Tuning an antibody against a Corynebacterium glutaredoxin domain

The starting design is an antibody Fv, a heavy chain (HC) paired with a light chain (LC), set against a glutaredoxin domain-containing protein from an unclassified Corynebacterium. Every structure and binding effect here is computed, and none has been measured.

Target sequence: MTYHATVYSAPGCQRCRITALQLQKMGVDTTTVQIADHPDKAADMRARGELTLPLVEVSDEDGERFRWTDMRKDNLDALKALVNT

Starting design: VH: DVQLQESGPSLVKPSQTLSLTCSVTGDSITKQIWSWIRKFPGNRLEYMGYVGNSEATYYNPSLKSRISITRDTSKNQYYLDLNSVTTEDTATYYCANLENDYWGQGTLVTVSA VL: DIVLTQSPATLSVTPGNSVSLSCRASQSVGDDLHWYQQKSHESPRLLIKAASTLVSGIPSRFSGSGSGTDFTLSINSVETEDFGMYFCQQDYGELDTFGGGTKLEIK

Numbering is sequential along each chain, not by an antibody scheme. Binder residues carry HC or LC, and residues without a prefix belong to the target.

The heavy chain spans the target's helical Q14, R15 and I18 and the loop holding D70 and M71. In CDR-H1, HC K31 forms a salt bridge with D70, HC Q32 rests against R15, and HC I33 nestles among Q14, R15, I18 and M71. In CDR-H2, HC Y50 meets I18, HC N53 hydrogen-bonds to D70 and the M71 backbone, and HC S54 touches K73. From CDR-H3, HC E99 lies along C13 and Q14 and pairs with R15.

The light chain's contacts are largely polar. In CDR-L3, LC D91 and LC D96 form salt bridges with R17, the backbone of LC G93 hydrogen-bonds to it, and LC E94 pairs with K25. LC K49 and LC A50 sit against P11.

Each mutant is built on and compared with the template, the best design so far.

1. Does combining LC K49E with LC D91H sacrifice binding strength? Prediction: yes, strength is sacrificed. In the template, the framework residue LC K49 leans on P11, while LC D91 holds R17 through both its backbone and its carboxylate. The mutant cannot be placed reliably on the target, so there are no new contacts to read. A mostly neutral histidine is a poor substitute for an acid beside arginine, but the charge reversal at LC 49 could also be responsible. The starting design remains the template.

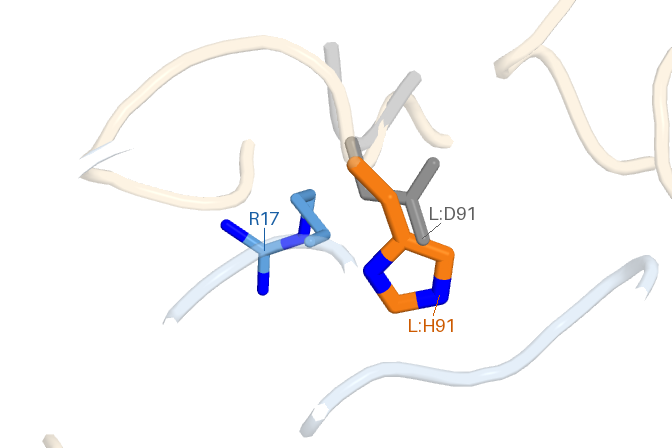
LC D91H beside target R17, with the old side chain in gray, the new one in orange and the target in blue. In every panel, a dashed line is a polar contact in that particular model; the discussion ignores those that don't recur across predictions.

2. How does binding shift, if at all, with HC S54D? Prediction: it shifts upward. The aspartate lies against K73, as the serine did, and its negative charge plausibly suits that lysine well enough to offset the nearby acid D74. Elsewhere, HC E99 picks up G12 but loses its salt bridge with R15, and LC A50 leaves P11. HC S54D is carried into the template.

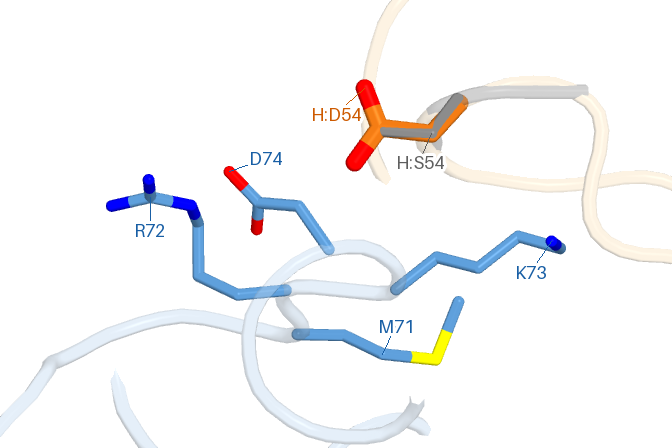
HC S54D with target M71, R72, K73 and D74.

3. Does LC D96P raise, lower or preserve binding? Prediction: it raises it. The aspartate's salt bridge with R17 goes, and the proline only grazes that arginine. Meanwhile LC D91 gains a hydrogen bond to Q14, LC A50 returns to P11, and HC E99 recovers its bridge with R15 while giving up G12 and a hydrogen bond to the Q14 backbone. Perhaps R17 is already well served by LC D91, and proline helps by restricting the shape of CDR-L3. The template takes on LC D96P.

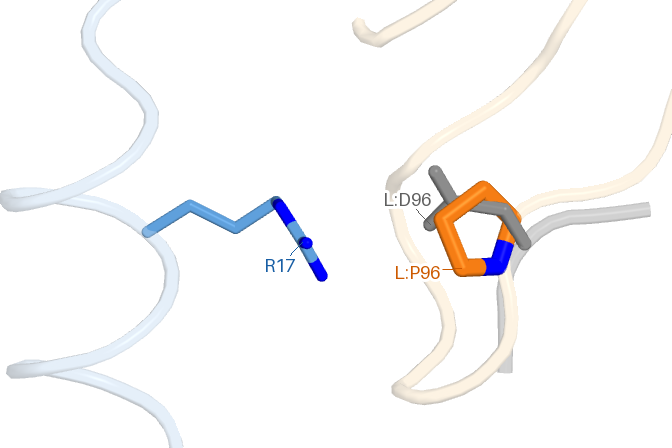
LC D96P next to target R17.

4. How does a mutant with HC G52E and HC D54E bind compared with the template? Prediction: it binds much more weakly. In the template, HC G52 just brushes M71, and HC D54 lies against K73, now with a hydrogen bond to its backbone. No trustworthy bound structure emerges for the mutant. A glutamate may not fit where glycine sat, or the longer acid at HC 54 may overshoot its partner, and the pair cannot separate these ideas. Neither mutation is kept.

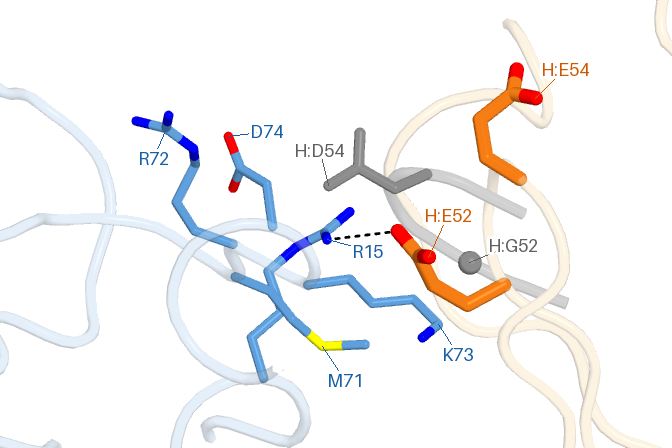
HC G52E and HC D54E with target R15, M71, R72, K73 and D74.

5. Should we worry that LC E94D might wreck binding? Prediction: no, it seems to leave binding about where it was. The shorter acid still forms the salt bridge with K25, and its backbone adds a hydrogen bond to R17. Charge appears to matter more than exact reach at this CDR-L3 position. With no clear gain, the template keeps its glutamate.

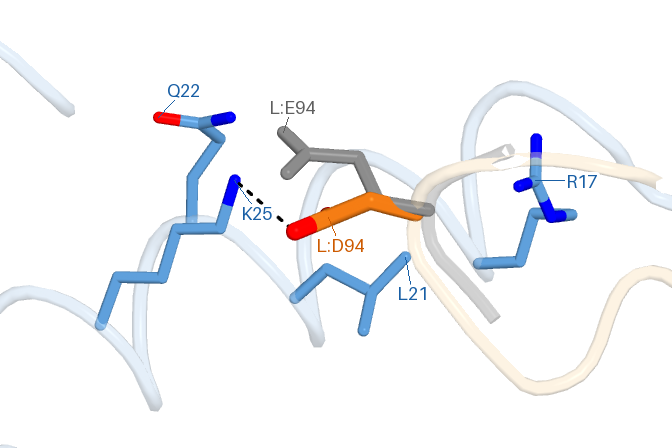
LC E94D with target R17, L21, Q22 and K25.

6. Would HC Q32Y together with HC N53D make the antibody bind any differently? Prediction: yes, far more weakly. In the template, HC Q32 rests on R15, and HC N53 hydrogen-bonds to D70 and the M71 backbone. How the mutant would sit is left uncertain. Aspartate lacks asparagine's side-chain hydrogen-bond donor and would bring a negative charge up to D70, which is a likely problem, though the bulky tyrosine may contribute. Both mutations are dropped.

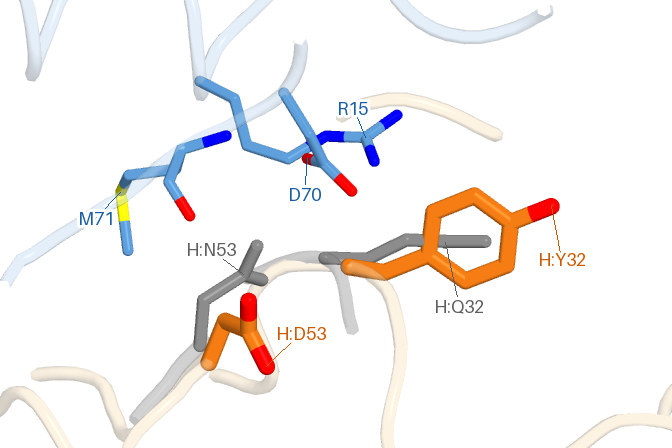
HC Q32Y and HC N53D near target R15, D70 and M71.

7. Does HC N53G cost binding strength? Prediction: yes, a great deal of it. Glycine gives up the hydrogen bonds to D70 and the M71 backbone, and retains only a faint touch on M71. Because this mutation comes alone, it is good evidence that the asparagine anchors CDR-H2 to the target loop, although glycine's flexibility may add to the loss. HC N53 stays.

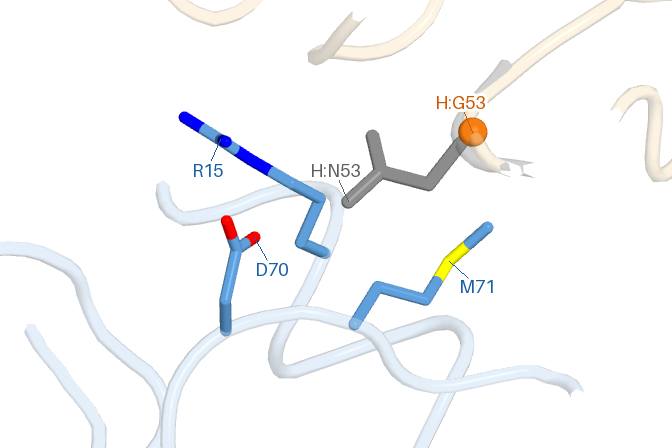
HC N53G near target R15, D70 and M71.

8. Which way does binding move, if at all, with HC D54Y? Prediction: it moves downward. Tyrosine hydrogen-bonds to R72, lies against R72 and D74, and ends the like-charge encounter with D74. However, it abandons K73, including the backbone hydrogen bond. This suggests that a compact acid at K73 is worth more than a large ring reaching its neighbors. The template is unchanged.

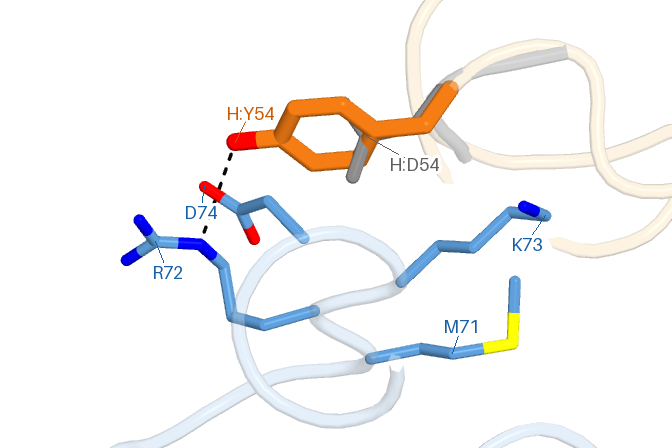
HC D54Y with target M71, R72, K73 and D74.

9. Consider HC Y50T: does it raise, lower or preserve binding? Prediction: it lowers it. Threonine still touches I18, but its surroundings rearrange. HC I33 loses I18, HC Q32 loses R15, and HC K31 trades its salt bridge with D70 for a backbone hydrogen bond to R15. New contacts from HC Y58 to I18 and L21 evidently do not compensate. The tyrosine ring may act as a prop that keeps CDR-H1 in position, and it stays in the template.

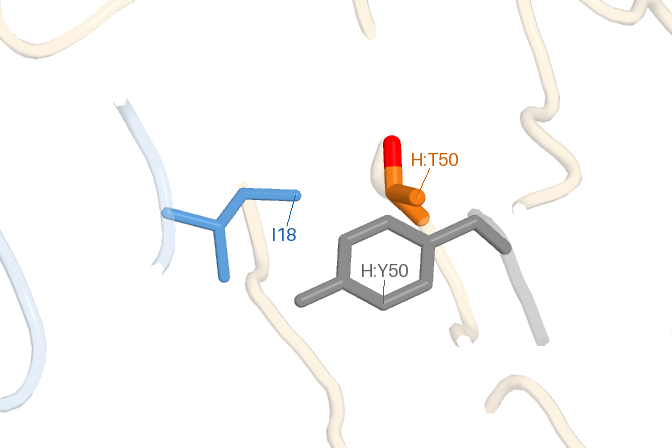
HC Y50T beside target I18.

10. How does the HC E99T mutant bind relative to the template? Prediction: it binds far more weakly. The glutamate runs along C13 and Q14 and pairs with R15, whereas the threonine mutant has no dependable placement on the target. Short, branched and neutral, threonine probably lacks both the reach and the charge for this spot at the start of the target's helix. The mutation is not kept.

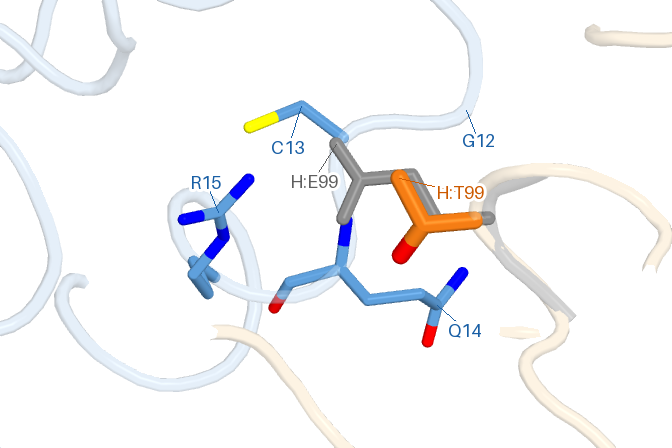
HC E99T, laid onto the earlier design's pose, with target G12, C13, Q14 and R15.

11. Is there reason to fear that HC Y50I will spoil binding? Prediction: yes, binding worsens sharply. Isoleucine keeps the contact with I18, yet as with threonine, HC K31 lets go of D70, HC Q32 of R15 and HC I33 of I18. In exchange, the HC K31 backbone bonds to R15, HC E99 bonds to the Q14 backbone, and LC E94 meets L21. Hydrophobic character alone apparently cannot replace the ring, though the contacts do not explain why isoleucine fares worse than threonine. HC Y50 remains.

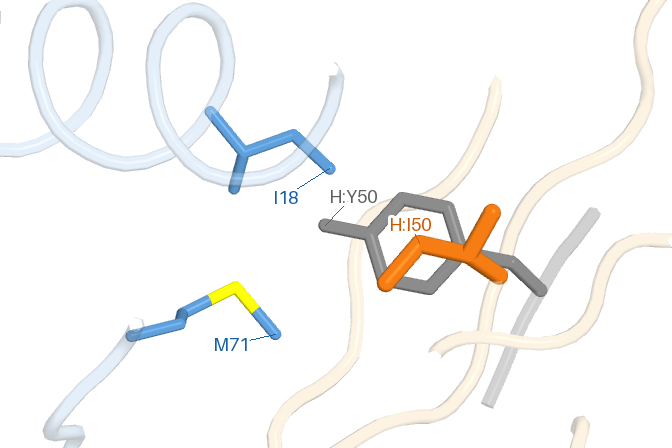
HC Y50I with target I18 and M71.

12. Would HC K31R plus HC A56L change how the antibody binds? Prediction: yes, it binds more strongly. Arginine preserves the salt bridge with D70 and also lies against that residue, despite approaching the like-charged R15. In CDR-H2, leucine settles onto M71 and K73, which alanine scarcely reached, and it plausibly suits the methionine and the lysine's hydrocarbon stem. HC E99 swaps its R15 bridge for a hydrogen bond to the Q14 backbone, and LC A50 leaves P11. Neither mutation can be credited alone, and both enter the template.

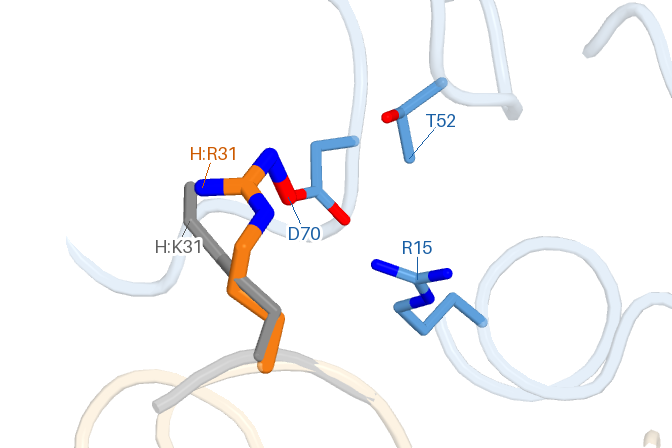
HC K31R with target R15, T52 and D70.

13. Does HC Y50V give up binding strength? Prediction: yes, strength falls. Valine touches I18, but again HC Q32 parts from R15 and HC I33 from I18, while HC R31 fits less closely against D70. The mutant adds hydrogen bonds from the HC R31 backbone to R15 and from HC Y47 to R17, and HC Y58 reaches L21. The recurring disturbance supports the idea that the ring positions its neighbors. The template keeps tyrosine.

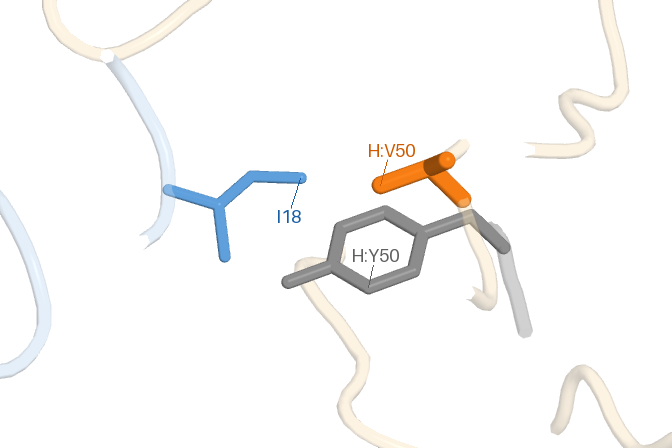
HC Y50V beside target I18.

14. How does binding shift, if at all, with LC G93M and LC E94D? Prediction: it shifts steeply downward. The antibody adopts a different pose. LC G93 had a backbone hydrogen bond to R17, whereas the methionine lies among I18, Q22, M71 and K73 and bonds to Q22 through its backbone. LC 94 leaves L21 and K25 for I18 and a salt bridge with R17. Since LC E94D alone was about neutral on an earlier template, suspicion falls on the methionine, which may not fit the original arrangement. Neither mutation is carried forward.

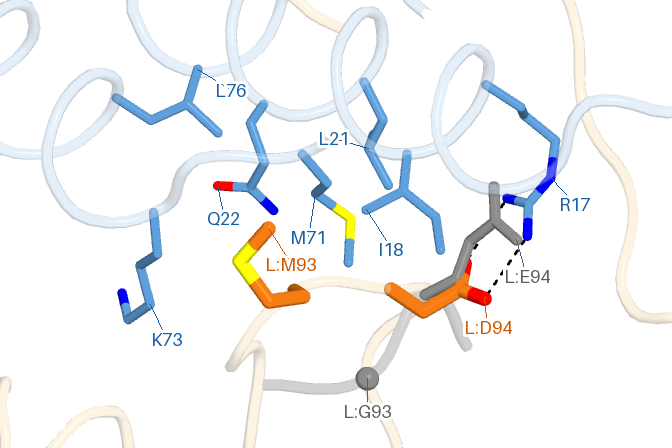
LC G93M and LC E94D, with the old binder laid onto the new pose, among target R17, I18, L21, Q22, M71, K73 and L76.

15. Take HC R31Y: does it raise, lower or preserve binding? Prediction: it lowers it. Tyrosine removes the like-charge pairing with R15 and makes a backbone hydrogen bond to it, but the salt bridge and close fit with D70 disappear, and HC Q32 loses R15. A positive charge facing D70 seems to be worth the nearby repulsion. HC R31 is retained.

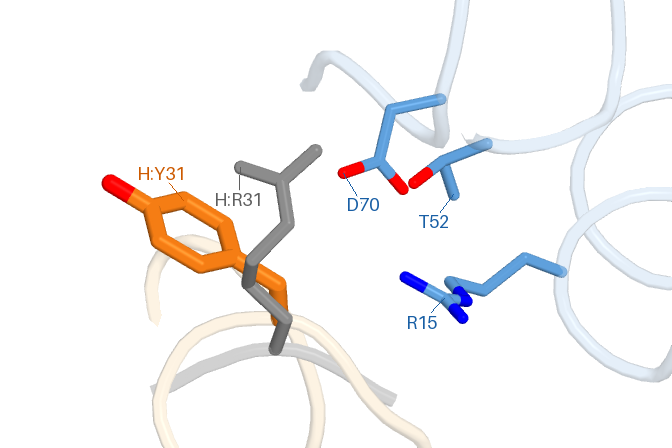
HC R31Y with target R15, T52 and D70.

The best design overall is mutant 12, which carries HC K31R, HC S54D, HC A56L and LC D96P. It is predicted to bind far better than the starting design, and its interface is modelled with confidence.

Final design: VH: DVQLQESGPSLVKPSQTLSLTCSVTGDSITRQIWSWIRKFPGNRLEYMGYVGNDELTYYNPSLKSRISITRDTSKNQYYLDLNSVTTEDTATYYCANLENDYWGQGTLVTVSA VL: DIVLTQSPATLSVTPGNSVSLSCRASQSVGDDLHWYQQKSHESPRLLIKAASTLVSGIPSRFSGSGSGTDFTLSINSVETEDFGMYFCQQDYGELPTFGGGTKLEIK

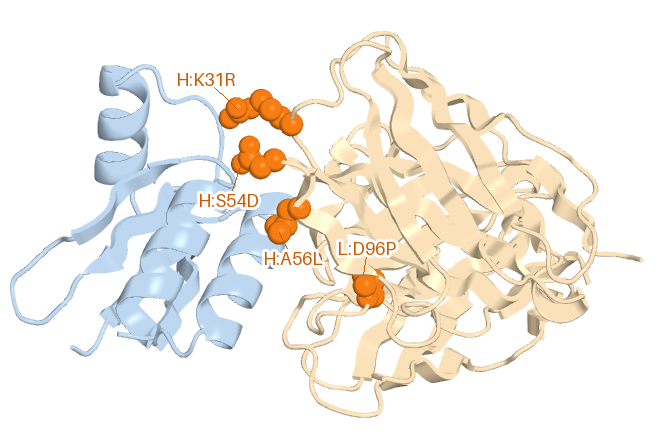
The whole final complex, with the target in pale blue, the binder in pale orange and the side chains that differ from the start as orange spheres.

So what does this target want from a binder? Along D70 to K73, the predictions favor a long, positive side chain at HC 31, asparagine at HC 53 for its hydrogen bonds, and a short acid at HC 54. Leucine at HC 56 covers M71 and K73, though its gain appears only alongside HC K31R. Around I18, they favor the tyrosine ring at HC 50, with HC Q32 and HC I33 seated against the helix. Near G12 to Q14, they favor glutamate at HC 99, even though its salt bridge with R15 comes and goes.

On the light chain, the favored arrangement keeps an acid at LC 91 for R17, either acid at LC 94 for K25, glycine at LC 93 and proline at LC 96. The evidence for LC 91 and LC 93 comes only from paired mutations.

The predictions argue against small branched residues at HC 50, tyrosine at HC 31 or HC 54, glycine at HC 53 and threonine at HC 99. More tentatively, they discourage an acid facing D70 and bulk in place of the glycines at HC 52 and LC 93. They also warn against judging a mutation by its own contacts, since a salt bridge can be dispensable and a residue that still touches its partner can unseat its neighbors.